# Mutating a minibinder against an MTH865 family protein

The surface this binder covers is rich in methionine. Flexible, oily side chains lie beside an isoleucine and several serines, with charged residues nearby, on a patch built from helices, loops and short strands. It belongs to our target, an MTH865 family protein from Euryarchaeota.

Target sequence: MGNIEEELREQFFEAFSPATYPISNQMDLVPTLPNGMSTRFESGDFSMTVIELSMRLSDKQDFPYETVEDLIEDLIDGMKEKGII

The binder is a 65-residue design with three helices.

Starting sequence: SSEAIKRRILKYLKAFAKKYGEDVENVEKFFQKWERGYAKKYGEAALEEFFAEFAELLLEALQNQ

This is the structural model for those sequences.
């Protein structure tokens, strides 16, 4: 069975790792995203743009992030807390 | 116009908050942060394209299940 968390972690790494760390806000990520604000993350039936994800998780992120790994952990934790995954 | 598109965005943000149980003030603050950051990085002249794209993404999110 595919693991939605594992698939999303991989996509987040590909999308967010090119940014320059530490990042102080979400706008530090946008220039390096594959489709800018329209960048989409998908796993099976799950599909969500970075904008929708960021909006739903806006109260769960704690900038700055020193590494892409720290960002991804908070994203995954926030998604679980909100029942998104 | 930018003002008209922003009013539409604000209506979409309220609908988004209602759909997902988010605090309206939080999603409005999110939009304001993106607006300021986008203007700082790309200039005030770029905001019209930002508003148009943001509005389309919000509408798409509202139509998804």
């Amino acid at each position: 069975m595919g693991n939605i968390e594992e698939e999303l972690r991989e996509q987040f790494f590909e999308a967010f790792s090119p940014a320059t760390y530490p990042i102080s806000n979400q706008m530090d990520l946008v220039p390096t995203l594959p489709n800018g604000m329209s960048t989409r993350f998908e796993s099976g039936d799950f599909s969500m743009t970075v904008i929708e994800l960021s909006m739903r998780l806006s109260d769960k992120q704690d900038f700055p992030y020193e590494t892409v790994e720290d960002l991804i952990e908070d994203l995954i934790d926030g998604m679980k807390e909100k029942g998104i995954i | 116009s930018s003002e008209a598109i922003k009013r539409r965005i604000l209506k979409y943000l309220k609908a988004f908050a209602k759909k997902y149980g988010e605090d309206v003030e939080n999603v409005e603050k999110f939009f304001q942060k993106w607006e300021r950051g986008y203007a700082k990085k790309y200039g005030e002249a770029a905001l019209e394209e930002f508003f148009a794209e943001f509005a389309e993404l919000l509408l798409e999110a509202l139509q998804n299940q």

At the start, the binder's first helix lies by the target's Glu52, Met55 and Arg56. The second runs from the target's Ser58 across to Met27 and Pro31, and the third covers the area around Met37 and Ile51.

Each candidate carries one mutation and is compared with the parent, the best design so far. All structures and binding effects here are predictions, not measurements.

## 1. Leu57 to Gln

Q: What happens when Leu57, in the binder's third helix, becomes a polar Gln?

A: The candidate ranks far lower than the parent. Leu57 nestles against the target's Met37, Ser38 and Ile51. With Gln, the binder cannot be placed reliably, so there are no new contacts to inspect. An amide is probably a poor match for this largely oily spot.

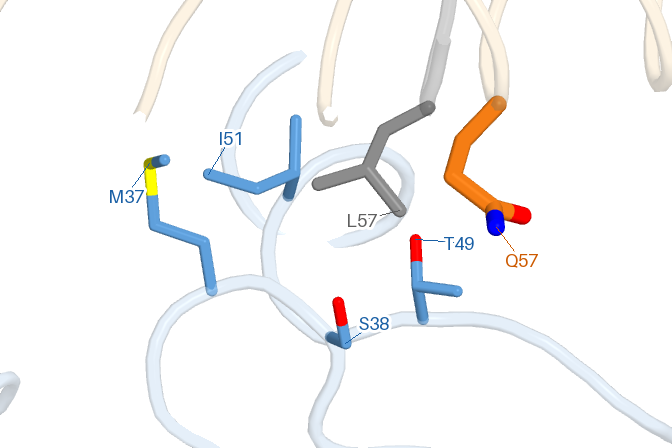
Leu57 to Gln, overlaid on the parent's pose, with the old side chain in gray, the new one in orange, and target Met37, Ser38, Thr49 and Ile51 in blue. Dashes in these pictures mark polar contacts in a single prediction; the text goes by what most predictions agree on, which may be fewer bonds.

## 2. Leu57 to His

Q: How does Leu57 to His fare at the same site?

A: It is expected to be a weaker binder. His keeps leucine's neighbors and forms a hydrogen bond to the target's Ser38, while the binder's Glu53 loses its own bond to that serine. Trading one bond for another may leave nothing to pay for burying a polar ring.

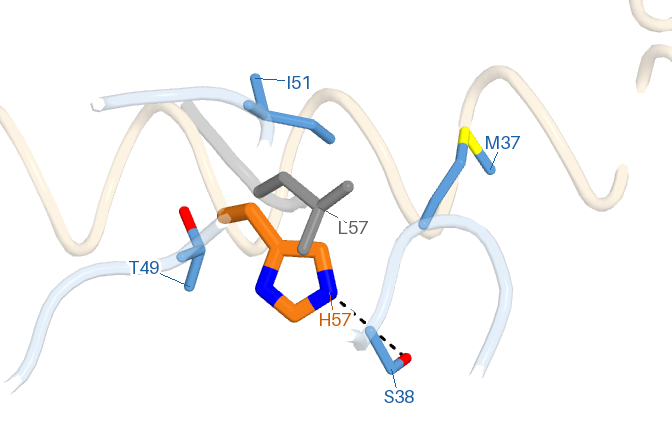
Leu57 to His, beside target Met37, Ser38, Thr49 and Ile51.

## 3. Phe30 to Met

Q: In the second helix, what does Phe30 to Met do?

A: Predicted binding is much weaker. The parent's ring rests on the target's Ser54, Met55 and Ser58, and the candidate has no dependable bound arrangement. Since Met is also hydrophobic, the ring's shape and rigidity seem to matter.

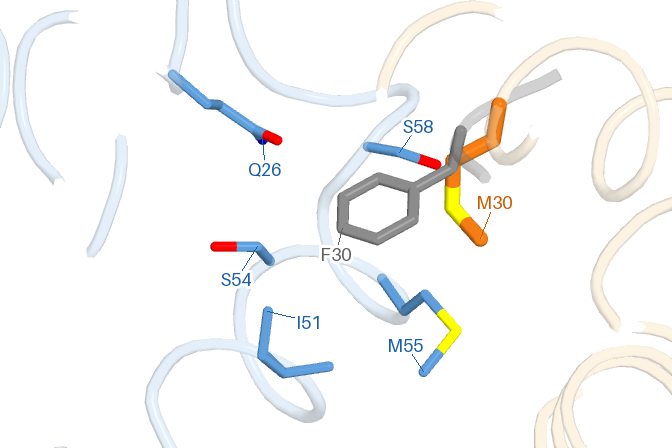
Phe30 to Met, overlaid on the parent's pose near target Ser54, Met55 and Ser58.

## 4. Glu22 to Asn

Q: Glu22 to Asn removes a charge from the loop after the first helix. What follows?

A: The candidate ranks much lower. Glu22 has mixed surroundings, forming a salt bridge with the target's Lys82 while lying near the negative Asp59. The Asn version yields no trustworthy complex, which suggests that the bridge is worth more than the repulsion costs.

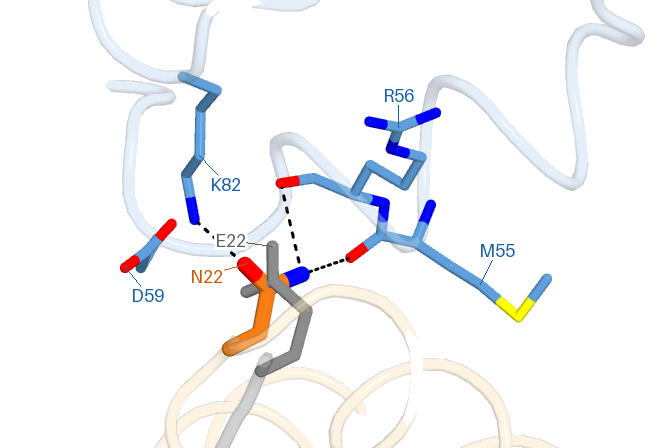
Glu22 to Asn, with target Met55, Arg56, Asp59 and Lys82.

## 5. Ala61 to His

Q: What comes of enlarging a third-helix residue, Ala61 to His?

A: This is expected to be a far weaker binder. Alanine's methyl group sits directly against the target's Glu52. His may simply not fit there, though the candidate's placement is too uncertain to show a clash.

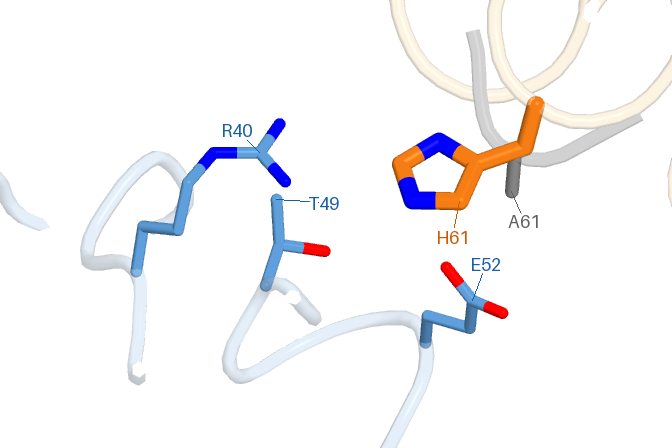
Ala61 to His, overlaid on the parent's pose near target Arg40, Thr49 and Glu52.

## 6. Phe30 to Trp

Q: How does a larger aromatic, Phe30 to Trp, compare?

A: It ranks about level, and the parent stays. Trp retains the old ring's partners, reaches the target's Ile51 and hydrogen bonds with Ser54, including its backbone. Elsewhere contacts come and go: the binder's Phe54 reaches target Met37, for instance, while its Leu57 leaves Ile51. The gains and losses may cancel.

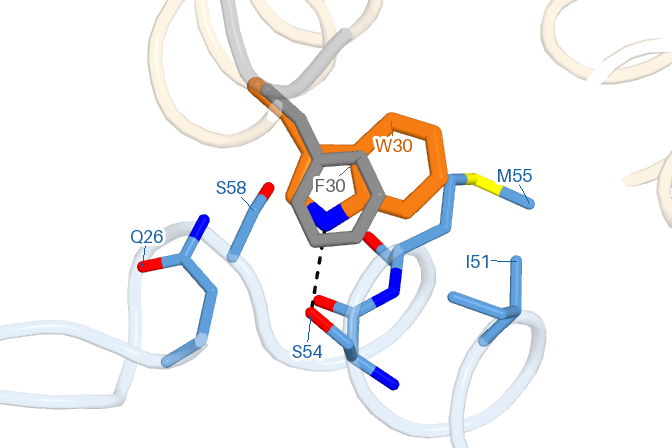
Phe30 to Trp, among target Gln26, Ile51, Ser54, Met55 and Ser58.

## 7. Trp34 to Leu

Q: One turn along the second helix, what is the effect of Trp34 to Leu?

A: The candidate is predicted to bind more tightly and becomes the parent. Trp34 hydrogen bonds to the target's Gln26 and spreads over Met27, Val30, Met37 and Ile51, whereas Leu touches only Met27. Those contacts do not explain the gain. Perhaps a smaller hydrophobic residue lets the helix settle more comfortably.

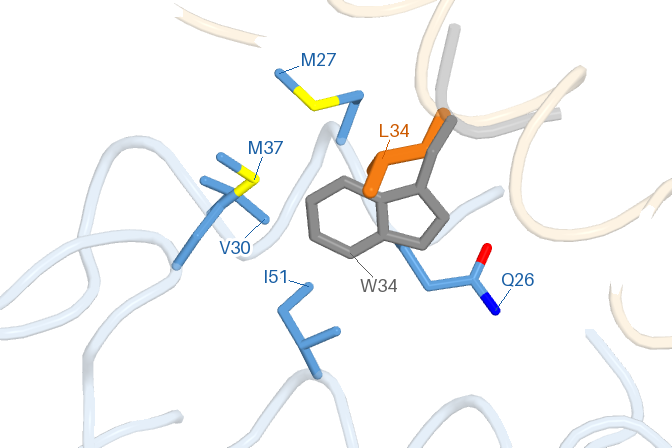
Trp34 to Leu, facing target Gln26, Met27, Val30, Met37 and Ile51.

## 8. Phe16 to Met

Q: With Leu34 in place, how does Phe16 to Met in the first helix perform?

A: It ranks lower. Phe16 spans the target's Glu52, Met55 and Arg56, and Met no longer reaches Arg56. Packing also shifts elsewhere, with the binder's Leu34 coming off target Met27. A flexible chain probably covers this stretch of helix less well than a broad ring.

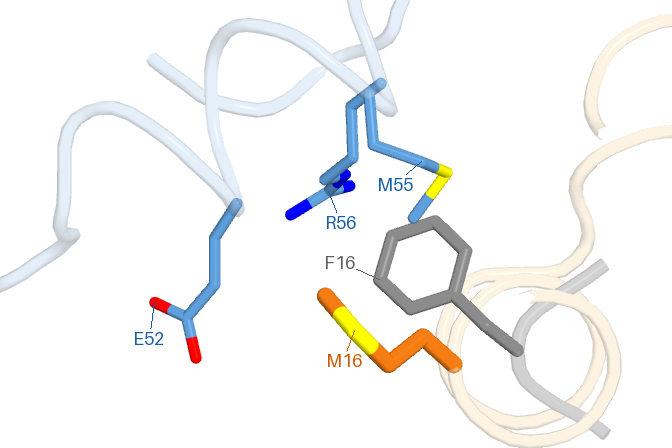
Phe16 to Met, against target Glu52, Met55 and Arg56.

## 9. Phe16 to Ile

Q: And a branched side chain, Phe16 to Ile?

A: This candidate is predicted to bind far more weakly. Of the ring's target partners, Ile keeps only Met55. The binder's Glu22 gains a salt bridge to Arg56, but its Lys41 and Phe50 part from target Pro31 and Met37. Across Phe, Met and Ile, the ranking appears to follow how much of the target helix position 16 covers.

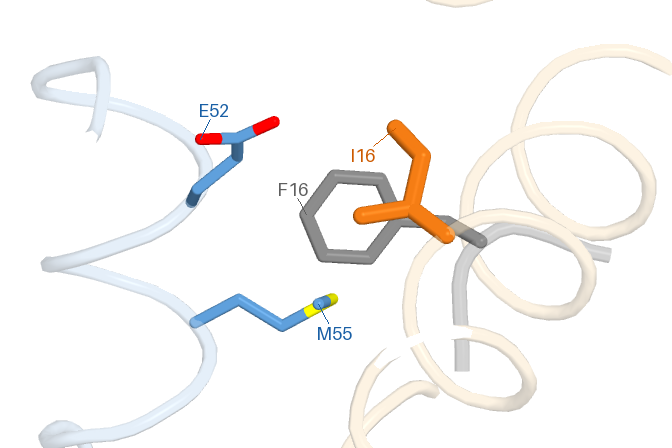
Phe16 to Ile near target Glu52 and Met55, with the parent overlaid on the candidate's pose.

## 10. Gln32 to Lys

Q: Gln32 to Lys adds a positive charge to the second helix. What does it change?

A: The candidate ranks higher, so Lys32 joins Leu34 in the parent. Neither Gln nor Lys makes lasting contact with the target, leaving the gain without a direct explanation. The target is acidic overall, so long-range attraction is one possibility, and a steadier binder helix is another.

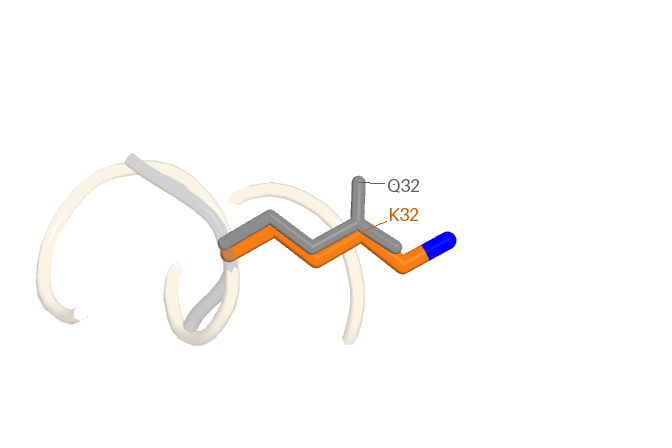
Gln32 to Lys, with no target residue near enough to draw.

## 11. Asn26 to Pro

Q: What does Asn26 to Pro do early in the second helix?

A: Binding is predicted to be much weaker. Asn26 only grazes the target's Ser58 and Asp59, and Pro has no persistent partner. Yet the binder shifts on the target, with its Phe16 and Glu22 both losing their packing against Arg56. Proline restricts the backbone and lacks an amide hydrogen, so it may alter how this helix is positioned.

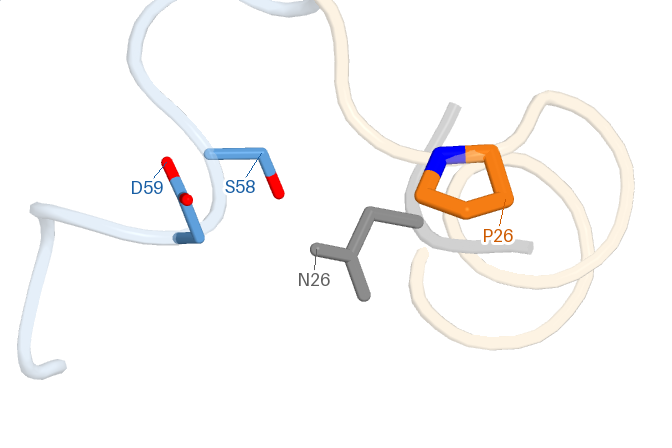
Asn26 to Pro, near target Ser58 and Asp59.

## 12. Leu57 to Gln

Q: How does Leu57 to Gln behave now that the parent carries Leu34 and Lys32?

A: Again it ranks far lower. This time the complex can be read: Gln hydrogen bonds to the target's Ser38 but gives up leucine's packing against Met37, Ser38 and Ile51. As with His, a polar bond seems a poor substitute for a hydrophobic fit.

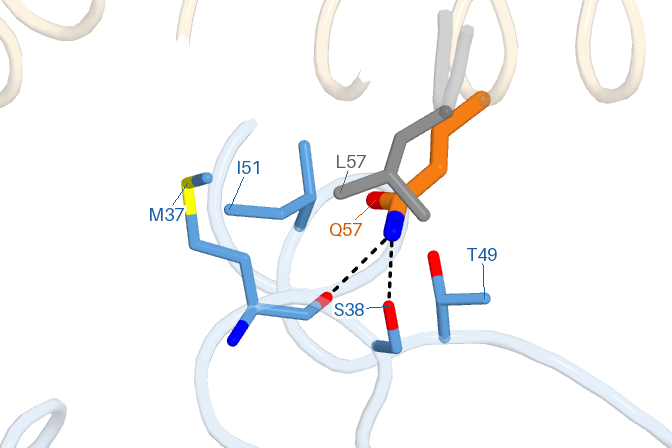
Leu57 to Gln, with target Met37, Ser38, Thr49 and Ile51.

## 13. Glu53 to Ile

Q: What about making the third helix oilier with Glu53 to Ile?

A: Predicted binding is essentially unchanged, and the parent keeps Glu53. Both side chains lean on the target's Met37. Ile cannot hydrogen bond to Ser38, and the bond from binder Tyr20 to target Glu52 also disappears, so neither bond looks essential.

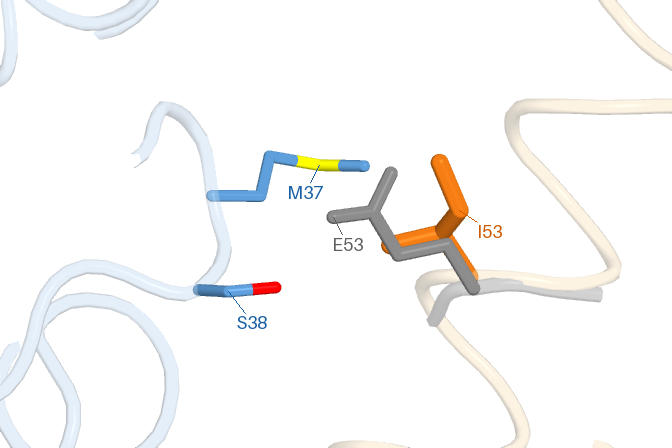
Glu53 to Ile, beside target Met37 and Ser38.

## 14. Tyr20 to Asp

Q: Late in the first helix, what results from Tyr20 to Asp?

A: The candidate is expected to be a much weaker binder. Tyr20 lies along the target's Arg56 and hydrogen bonds to Glu52, while with Asp no convincing complex emerges. Likely causes are the loss of the ring's packing and the arrival of a negative charge near Glu52.

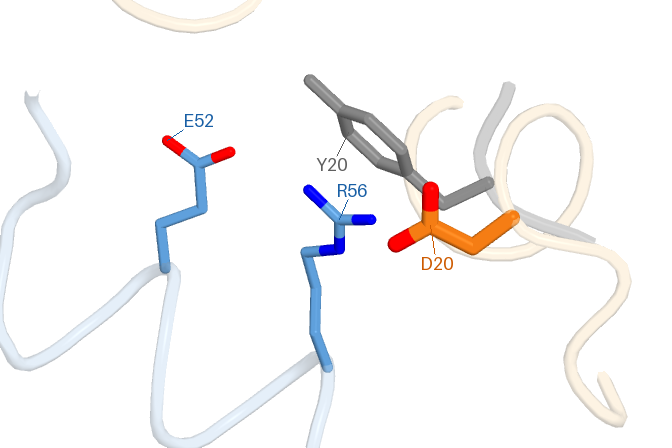
Tyr20 to Asp, overlaid on the parent's pose near target Glu52 and Arg56.

## 15. Phe30 to Ser

Q: Where does a small polar replacement, Phe30 to Ser, rank?

A: Far lower than the parent, whose Phe30 now contacts the target's Gln26, Ser54 and Met55. Ser retains Met55 and hydrogen bonds to Ser58, and binder Lys41 finds a salt bridge with target Asp28. These apparently cannot replace the ring. Together with Met and Trp, this points to an aromatic preference at position 30.

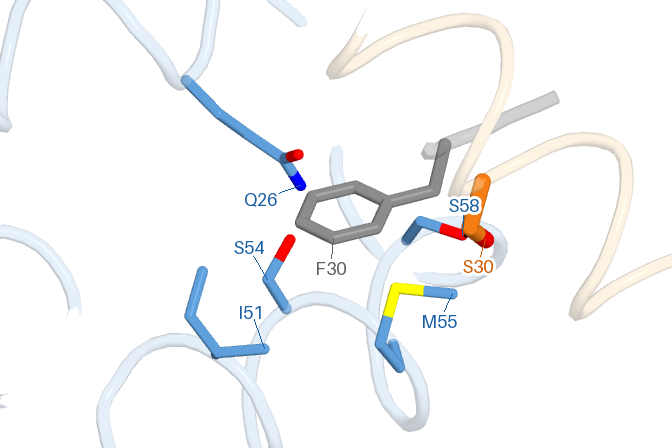
Phe30 to Ser, among target Gln26, Ile51, Ser54, Met55 and Ser58.

## 16. Glu22 to Gly

Q: How does the loop respond to Glu22 to Gly?

A: The candidate is predicted to bind far more weakly. In the parent, Glu22 rests against the target's Arg56 and pairs with Lys82. Gly can do neither, and the binder's position becomes uncertain. Extra flexibility may contribute, but the similar result with Asn implicates the lost charge or reach.

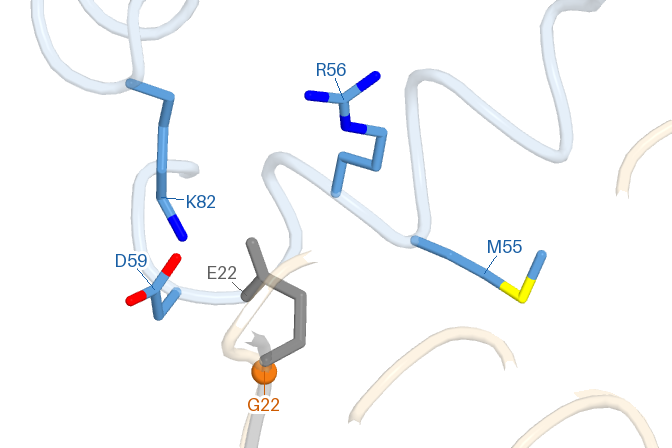
Glu22 to Gly, overlaid on the parent's pose near target Arg56, Asp59 and Lys82.

## 17. Asn64 to Lys

Q: In the binder's tail, what does Asn64 to Lys bring?

A: It is expected to be a stronger binder, and Lys64 is carried forward. Asn64 just brushes the target's Ser47 and Glu52. Lys lies against Glu52, forms a salt bridge with it and hydrogen bonds to the backbone of Ser47. Its length and charge plausibly outweigh the loss of binder Tyr20's hydrogen bond to Glu52.

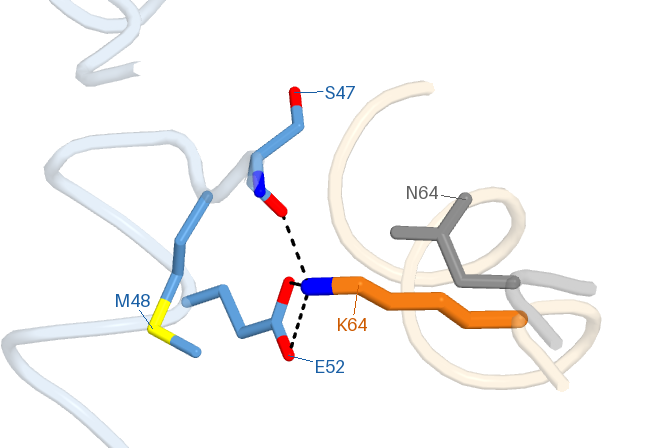
Asn64 to Lys, with target Ser47, Met48 and Glu52.

## 18. Leu34 to Lys

Q: What does a lysine do in the second helix, as Leu34 to Lys?

A: This candidate ranks much lower. Lys keeps leucine's contact with the target's Met27 and adds Val30. However, the binder's Tyr38 and Lys41 both lose Met27, and Lys41 also leaves Pro31. A charge on this nonpolar patch is probably costly and may unsettle the neighboring turns of helix.

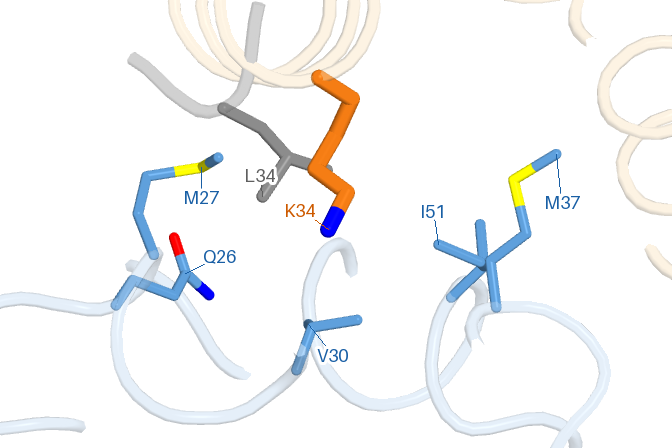
Leu34 to Lys, facing target Gln26, Met27, Val30, Met37 and Ile51.

## 19. Lys64 to Val

Q: Back at the tail, how does Lys64 to Val compare?

A: Much weaker binding is predicted. Val makes no sustained contact, so the salt bridge to the target's Glu52 and the bond to the Ser47 backbone are gone. That supports the idea that this site rewards a long, positive side chain.

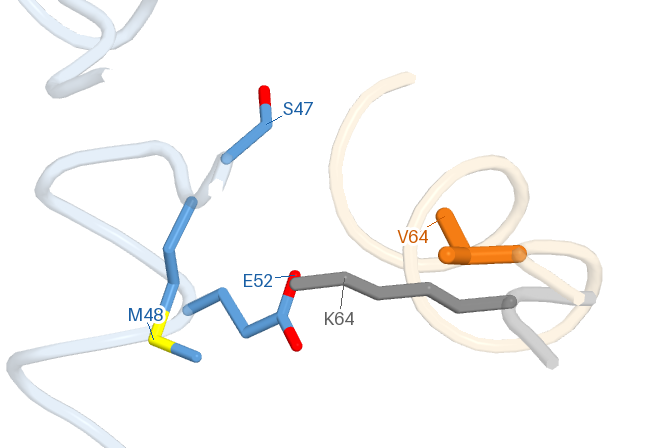
Lys64 to Val, near target Ser47, Met48 and Glu52.

## The resulting design

The best design combines Gln32 to Lys, Trp34 to Leu and Asn64 to Lys. It ranks far higher than the start, and its interface is predicted with confidence.

Final sequence: SSEAIKRRILKYLKAFAKKYGEDVENVEKFFKKLERGYAKKYGEAALEEFFAEFAELLLEALQKQ

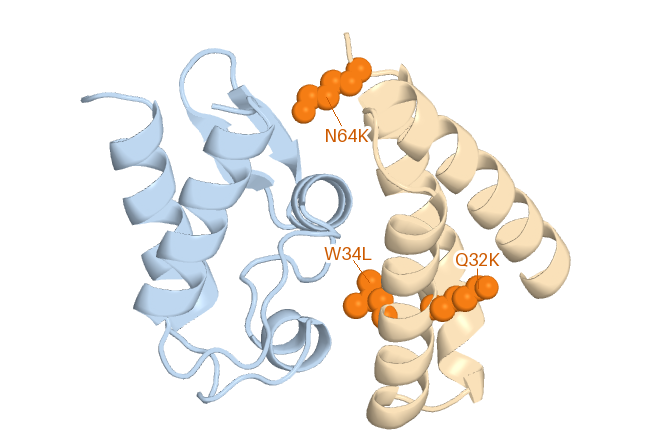
The final complex, with the target in pale blue, the binder in pale orange, and the mutated Lys32, Leu34 and Lys64 as orange spheres.

## What this target wants from a binder

The predictions favor aromatic rings over the target helix bearing Met55 and Arg56: Phe at binder position 16, Tyr at 20, and Phe or Trp at 30. They favor leucine at 57, against the target's Met37 and Ile51, and at 34, against Met27, where it outranks the bulkier Trp. Binder position 61 probably needs to stay small.

Around that core, they favor long charged side chains with an opposite charge to meet, as binder Glu22 meets target Lys82 and binder Lys64 meets target Glu52. Lys is also preferred to Gln at binder position 32 despite having no steady partner, while position 53 accepts Glu or Ile.

The changes to avoid in the binder are replacing the rings with nonaromatic residues, putting polar or charged groups at 34 or 57, removing the charges at 22 or 64, and placing proline at 26. In these predictions, an added hydrogen bond does not make up for losing a well-fitted hydrophobic side chain.